# Substitutions in a nanobody designed against RaiA

The target is the ribosome-associated translation inhibitor RaiA from Catellatospora.

Target sequence: MTSPVLADHPVQVRTYGRVPAELISYAARKVEVVLRHAPAPVLLVRIKLSHDRGAAPSEACVRVDVDVNGADVHVRAAAPTLIEAVDLMQRRLRARVQRVHRR

Starting nanobody, numbered sequentially along the chain: QVQLVESGGGPVEAGGSLRLSCAASGRTSSSINLAWFRQAPGKEREFLSVLRWSSGLTSIADSVKGRFTMSRDPAKITVYLQMNGLKPEDTAVYYCAAVGLPGGILVLNEDGYSDWGQGTQVTVSS

Modelled complex:
């Protein structure tokens, strides 16, 4: 059905601060679960992960930008840990993606 | 841990071409991203390109798109950076980097990479 090159760079990730690979994959998986049910083709996914351990208290942030057939969806979430921030981001992304459709 | 060895750097005249190689060994897997970065004197390290080993999926920075291409040797875990139309501003130490990730994820900046080579110098004379 789909070819290996169907989606050029389907999930592009940038990190700020050291972020373990397993947390990068966790974030990508949580986003993909939402986008599997997007109401229109997804053309681009960008994820930005940061964890400022120097802040008191420490703060993790996730930003996600998605192009759903020309409509931009932007989600941000912050929490004390990356796992918590990603889970919050997923809930917010789901809500916003469901609102992105004609009429 | 993945060991990375870059080679193929050296002096080259403006307008010329070079092909850099990066051989990976150690705890490798089909799930690795292999990337090229460069660092010019006094500048921050700059992302150039990434290849996901399992699929051959690549991304290349806009600043070098059309001049640089990334490829792989399917017989061994080795990636190449073909650099054409070289300019004096391409003078830098070129680094190979690796990180293991599942799926179709591409990491586009240095903070996401865990293993690094020692670098190979490219010097472009005018």
């Amino acid at each position: 059905m789909t070819s290996p090159v169907l989606a050029d760079h389907p999930v592009q990730v940038r990190t700020y601060g050291r972020v373990p690979a397993e947390l990068i994959s966790y974030a990508a998986r949580k986003v993909e679960v939402v986008l599997r049910h997007a109401p229109a083709p997804v053309l681009l996914v960008r994820i930005k992960l940061s964890h400022d351990r120097g802040a008191a208290p420490s703060e993790a942030c996730v930003r996600v930008d998605v192009d759903v057939n020309g409509a931009d969806v932007h989600v941000r979430a912050a929490a004390p840990t990356l796992i918590e921030a990603v889970d919050l981001m997923q809930r917010r992304l789901r809500a916003r993606v469901q609102r992105v459709h004609r009429r | 841990q993945v060991q990375l060895v870059e080679s193929g750097g050296g002096p080259v005249e403006a307008g010329g071409s070079l092909r850099l190689s990066c051989a990976a060994s150690g705890r490798t897997s089909s799930s690795i991203n292999l990337a090229w970065f460069r660092q010019a004197p006094g500048k921050e390290r700059e992302f150039l390109s990434v290849l996901r080993w399992s699929s051959g999926l690549t991304s290349i920075a806009d600043s070098v798109k059309g001049r640089f291409t990334m490829s792989r040797d399917p017989a061994k875990i080795t990636v190449y950076l073909q650099m054409n139309g070289l300019k004096p501003e391409d003078t830098a130490v070129y680094y190979c980097a690796a990180v293991g990730l599942p799926g179709g994820i591409l990491v586009l900046n240095e903070d996401g990479y865990s293993d690094w080579g020692q670098g190979t110098q490219v010097t472009v004379s005018s």

All structures and binding outcomes described here are computed rather than measured.

## CDR3 along the target's strand and helices

In the Gly104Asn mutant, the predicted bond with the target is much stronger than in the starting design. Gly104, in the nanobody's CDR3, only grazes target Pro10 and Val11. Asparagine packs against Pro10, forms a main-chain hydrogen bond with Val11 and uses its side chain to bond to the backbone of target Leu6. Nanobody Pro102 also gains a backbone hydrogen bond to target Ser25, while Leu101 loses contact with target Ala21. The amide probably anchors the loop where glycine offered little grip. This mutant becomes the working design.

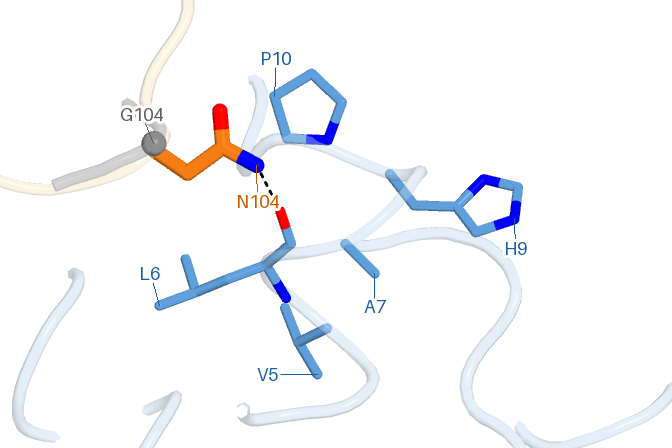
Gly104Asn near target Leu6, Ala7 and Pro10, with the old side chain in gray, the new one in orange and target residues in blue. Here and below, any dashes link polar atoms that lie close in one sampled model; the text follows the consensus of the predictions, so the two can differ.

Our model suggests that Asn109Asp, further along CDR3, hinders recognition of the target. Asn109 lies against target Arg14 and hydrogen-bonds to the backbone of Thr15. Aspartate keeps these contacts and adds a salt bridge with Arg14, but the bond between nanobody Pro102 and target Ser25 disappears. The ion pair may not repay the cost of stripping water from the charged groups. Asn109 stays.

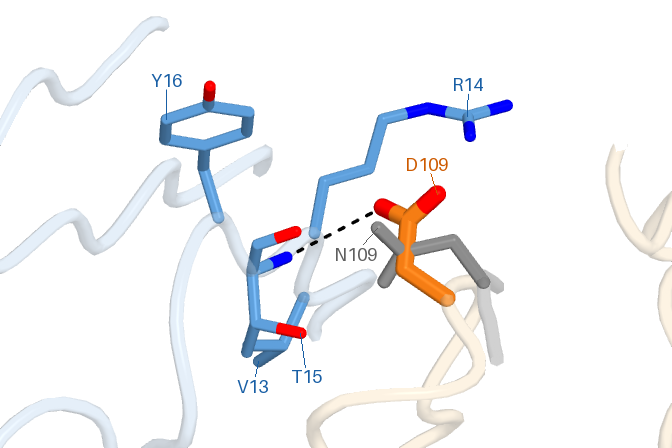
Asn109Asp beside target Arg14 and Thr15.

Relative to the working design, Pro102Thr in CDR3 makes the predicted interaction stronger. Threonine keeps the backbone hydrogen bond to Ser25, on a target helix, although it lacks proline's packing against that residue. Neighboring Leu101 regains its contact with target Ala21. Removing the proline ring may let the loop settle more comfortably against the helix. The substitution is carried forward.

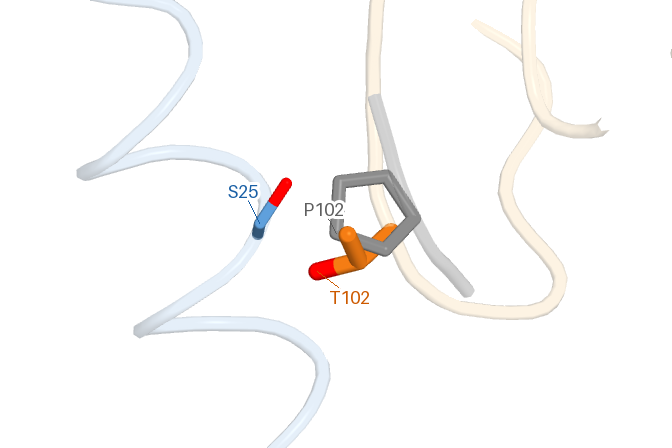
Pro102Thr beside target Ser25.

In the Leu101Val mutant, the modelled bond is about as strong as in the working design. Both side chains pack against Ala21 and Ile24 of the target helix, so a shorter hydrophobic group appears sufficient at this CDR3 position. With no clear gain, leucine is retained.

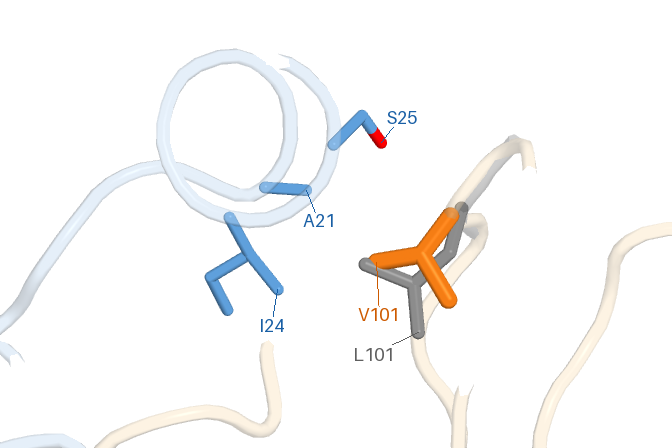
Leu101Val near target Ala21, Ile24 and Ser25.

Our model suggests that Asn104Lys/Ile105Leu severely hinders recognition. In the working design, Asn104 engages target Leu6, Pro10 and Val11, while Ile105 sits between Val13 on the strand and Ile24 and Ala28 on the helix. The mutant has no reliable predicted binding arrangement, so its contacts cannot be assigned. Lysine replaces a short amide with a long cation, and leucine moves the branch point of a closely packed side chain. Either could be responsible, and neither is kept.

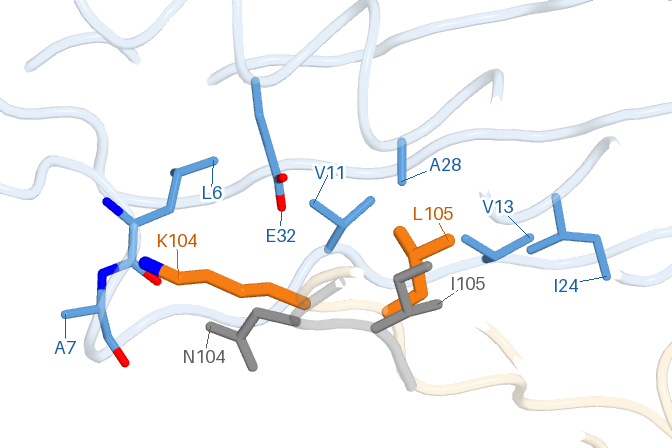
Asn104Lys/Ile105Leu laid onto the earlier design's pose, near target Leu6, Val11, Val13, Ile24 and Ala28.

Relative to the working design, Leu101Val/Gly112Tyr makes the computed interaction much weaker. Gly112, late in CDR3, originally bonds to target Thr15 through its backbone. Tyrosine packs against Thr15, Ala21 and Ile24 and hydrogen-bonds to Thr15 and the backbone of Val19. However, Val101 now lacks its contacts with Ala21 and Ile24 and only brushes Ser25, and nanobody Asp111 loses its bond to target Gly17. Because Leu101Val alone is tolerated, the likely cause is the large ring displacing its neighbors. The pair is discarded.

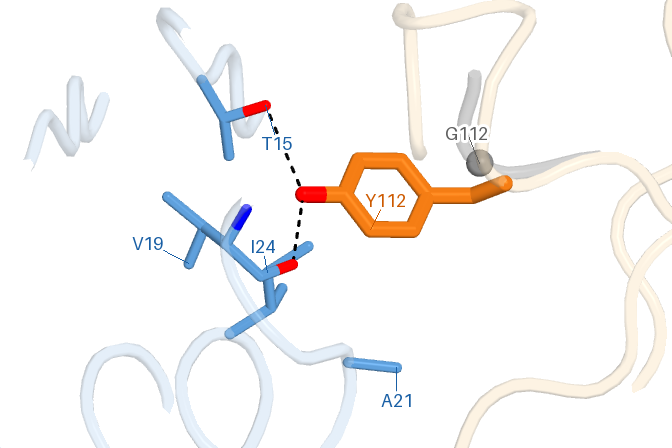
Gly112Tyr near target Thr15, Val19, Ala21 and Ile24, with the old binder laid onto the new pose.

In the Asp111Leu mutant, the predicted bond is weaker than in the working design. This CDR3 aspartate hydrogen-bonds to the backbone of Gly17, in the loop after the target strand. Leucine can only rest against Gly17, and that nonpolar contact seems a poor replacement for a partner to the main chain. Asp111 is retained.

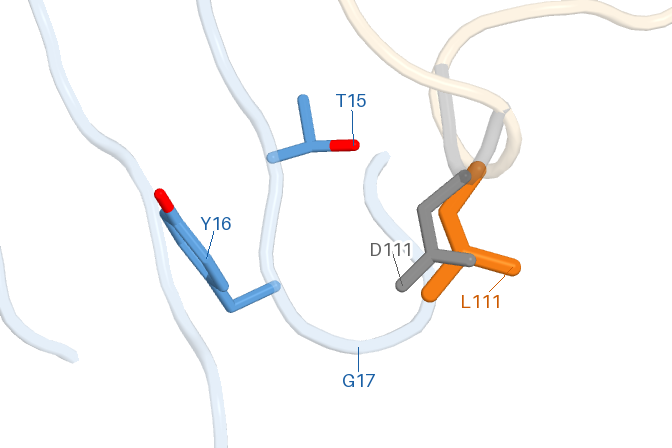
Asp111Leu near target Thr15, Tyr16 and Gly17.

## The strand pairing and its neighbors

Our model suggests that Leu106Tyr hinders recognition. Leu106 pairs its backbone with target Val11 and Val13, as one β-strand does with another, and its side chain packs against Pro10. Tyrosine preserves all of this, but Leu57 in the nanobody's CDR2 loses its own contact with Pro10. The larger ring may crowd the space that CDR2 and CDR3 share there. Leu106 stays.

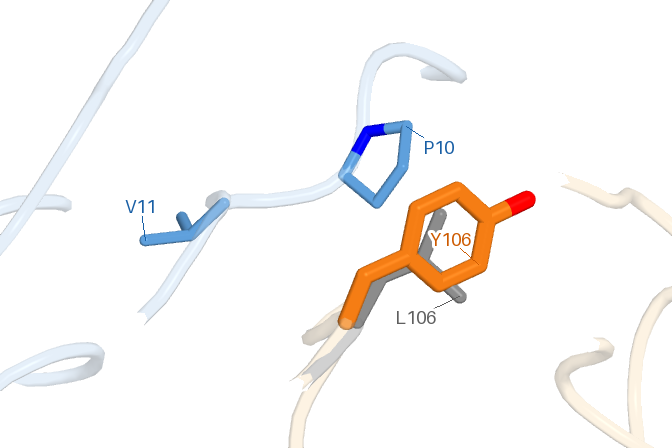
Leu106Tyr beside target Pro10 and Val11.

Relative to the working design, Leu57Ser/Leu108Ser makes the predicted interaction much weaker. Leu57 normally touches target Pro10, while Leu108 in CDR3 covers Gln12 and Arg14 and forms a main-chain bond with Val13. With both replaced, the model finds no dependable placement for the nanobody. Loss of nonpolar packing is a plausible cause, but this mutant cannot show which position matters more. It is set aside.

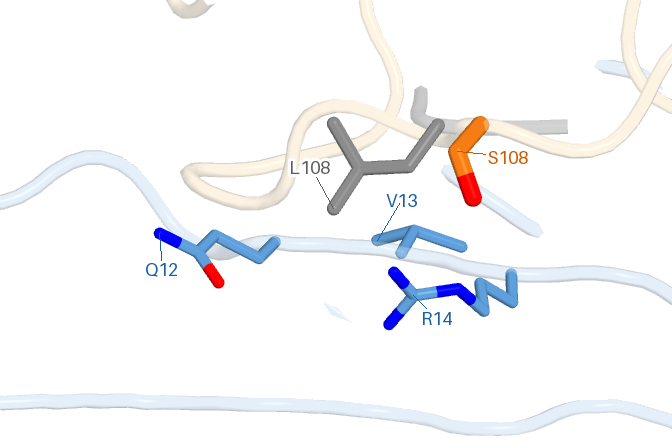
Leu108Ser in the mutant laid onto the earlier design's pose, near target Gln12, Val13 and Arg14.

In the Leu108Trp/Asn109Gln mutant, the bond is expected to be far weaker than in the working design. The original residues follow the target strand from Gln12 to Thr15, and the mutant yields no trustworthy complex. Tryptophan may be too bulky to lie over Gln12 and Arg14, or the longer glutamine may misplace the amide that bonds to Thr15. Both original residues remain.

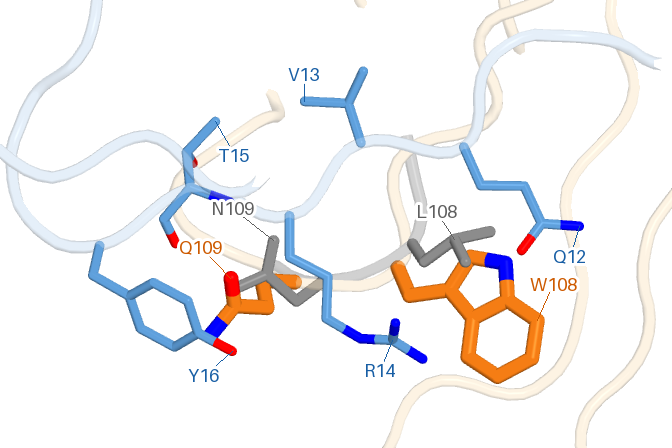
Leu108Trp/Asn109Gln laid onto the earlier design's pose, along target Gln12 to Tyr16.

## The helix-facing side of CDR3

Our model suggests that Ile105Phe greatly hinders recognition. Phenylalanine retains isoleucine's contacts with target Val13, Ile24 and Ala28 and also reaches Val11 and Ser25. The contacts alone do not explain the decline, but a rigid ring may overfill the groove between strand and helix, touching more of the target while fitting less well. Ile105 is kept.

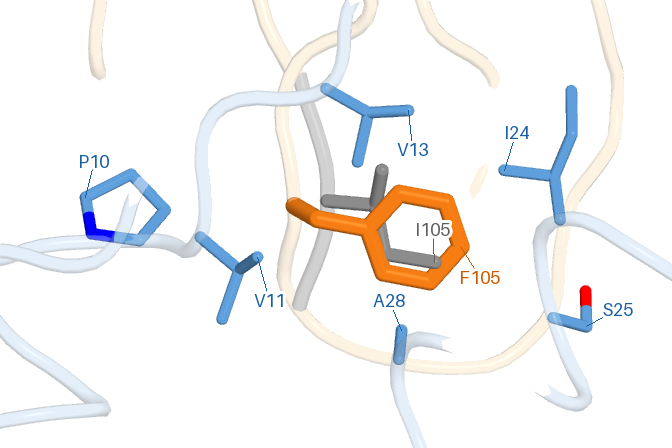
Ile105Phe among target Val11, Val13, Ile24, Ser25 and Ala28.

Relative to the working design, Gly100Phe makes the modelled interaction neither clearly stronger nor clearly weaker. Both residues make only glancing contact with target Ala21. This early CDR3 position seems to lie at the margin of the interface, where a ring finds nothing to pack against. The substitution is not adopted.

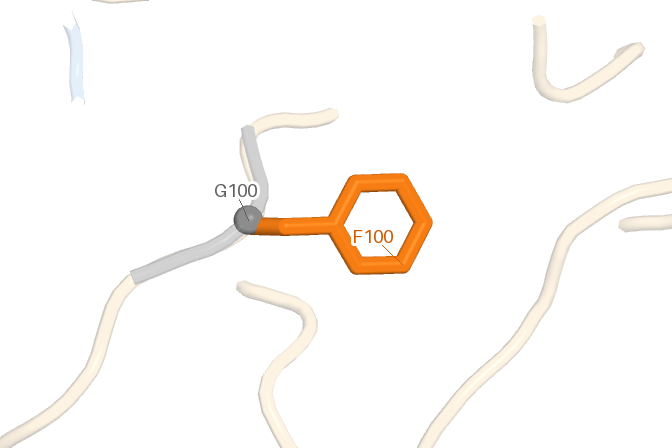
Gly100Phe, with no target residue close enough to be drawn.

In the Ile105Val mutant, the predicted bond is roughly as strong as in the working design. Valine keeps the contact with target Val13 but no longer reaches Ile24 or Ala28. Together with the phenylalanine result, this suggests that the groove tolerates a little empty space better than extra bulk. The working design retains isoleucine.

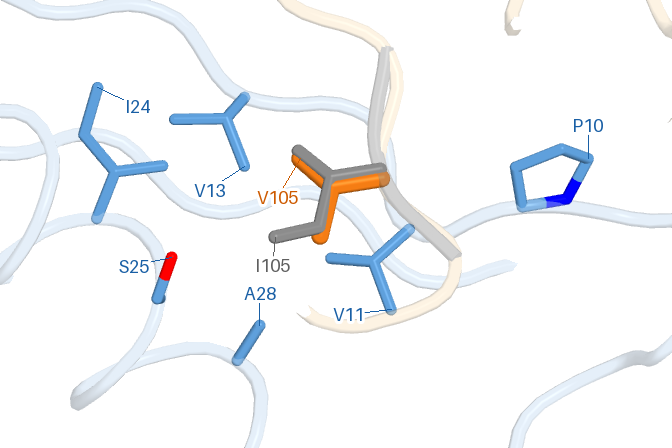
Ile105Val near target Val13, Ile24 and Ala28.

## Paired substitutions in CDR3 and CDR2

Our model suggests that Thr102Ala/Leu108Phe hinders recognition. Ala102 keeps the backbone bond to target Ser25, and Phe108 reproduces leucine's contacts with Gln12, Val13 and Arg14. Nanobody Asn109 and Asp111 even gain packing against target Thr15 and Gly17, respectively. The contacts do not account for the loss, and neither substitution is tested alone. The pair is dropped.

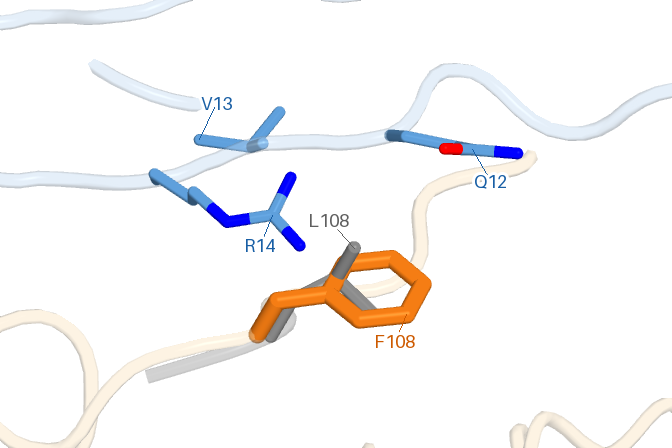
Leu108Phe beside target Gln12, Val13 and Arg14.

Relative to the working design, Val99Gly/Asn104Asp makes the computed interaction much weaker. Val99, early in CDR3, only skims target Ala21, and glycine makes no lasting contact. Asp104 keeps the main-chain bond with Val11 but loses the bond to Leu6 and the packing against Pro10. Nanobody Thr102, Ile105 and Asn109 also lose contacts with target Ser25, Ile24 and Arg14, respectively, although new bonds form to Thr15. Unlike asparagine, a charged aspartate side chain cannot donate a hydrogen bond to a backbone carbonyl, which may explain the lost anchor. Gly99 could also loosen the loop. Neither substitution is kept.

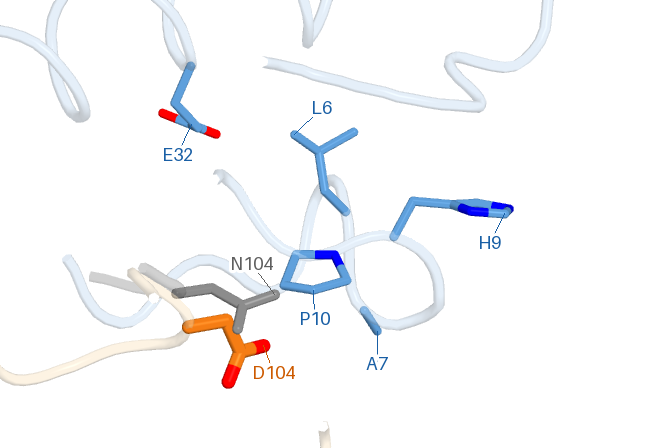
Asn104Asp near target Leu6, Ala7, Pro10 and Glu32.

In the Arg52Asn/Leu57Ser mutant, the predicted bond is stronger than in the working design. Both positions lie in CDR2. Neither arginine nor asparagine at 52 touches the target consistently, and Ser57 contacts Pro10 as leucine did, so the contacts leave the gain unexplained and neither substitution can take the credit. Serine's acceptability here does suggest that Leu108Ser was the more damaging part of Leu57Ser/Leu108Ser. This mutant becomes the working design.

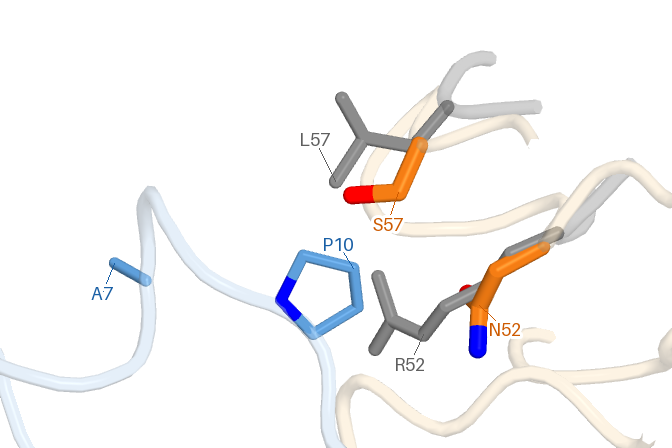
Arg52Asn/Leu57Ser, with target Ala7 and Pro10.

Our model suggests that Leu108Val/Gly112Ser has little effect on recognition. Val108 keeps the main-chain bond with target Val13 and the packing against Arg14, but gives up Gln12, which now hydrogen-bonds to nanobody Ser59. In place of glycine's backbone bond, Ser112 packs against Thr15 and bonds to it and to the backbone of Val19, much as tyrosine did but with far less bulk. Nanobody Ile105 loses contact with target Ile24. Gains and losses may cancel, and the working design is unchanged.

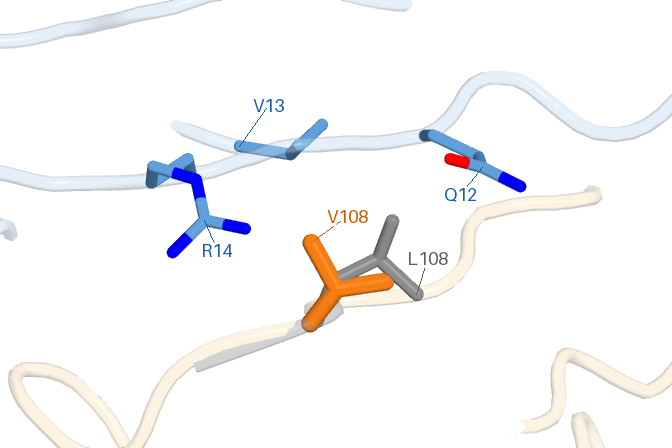
Leu108Val beside target Gln12, Val13 and Arg14.

## The final design and what the target favors

The best design is Arg52Asn/Leu57Ser/Pro102Thr/Gly104Asn. It is predicted to bind much more strongly than the starting nanobody, and its interface is modelled with confidence.

Final sequence: QVQLVESGGGPVEAGGSLRLSCAASGRTSSSINLAWFRQAPGKEREFLSVLNWSSGSTSIADSVKGRFTMSRDPAKITVYLQMNGLKPEDTAVYYCAAVGLTGNILVLNEDGYSDWGQGTQVTVSS

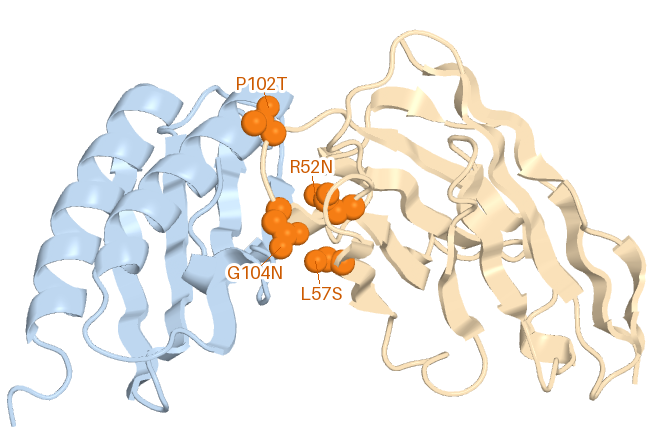
The final complex, with the target in pale blue, the nanobody in pale orange and side chains that differ from the start as orange spheres.

The predictions favor a CDR3 that pairs with the target strand, using the backbones of nanobody residues 104, 106 and 108 to bond to Val11 and Val13. Neutral amides are preferred at either end of this stretch. Asn104, the clearest gain, bonds to the backbones of target Leu6 and Ala7 in the final model, while Asn109 bonds to the backbone of Thr15.

Between these anchors, the predictions favor aliphatic side chains of moderate size: isoleucine or valine at 105 in the groove beside target Val13, leucine at 106 against Pro10, and leucine or possibly valine at 108 over Arg14. Along the target helix, leucine or valine at 101 covers Ile24, and threonine is preferred to proline at 102 beside Ser25. Aspartate does better than leucine at 111, although its bond to target Gly17 is not a steady feature of the final model, and 112 appears best kept small. In CDR2, Asn52 and Ser57 are favored as a pair.

The predictions argue against aromatic rings at 105 and 106, and against a negative charge at 109 even when it forms a salt bridge. On the less direct evidence of paired substitutions, they also disfavor charge at 104, serine or aromatics at 108, and tyrosine at 112. On this target, a compact side chain that preserves the backbone pairing is generally expected to serve better than a larger one that touches more residues.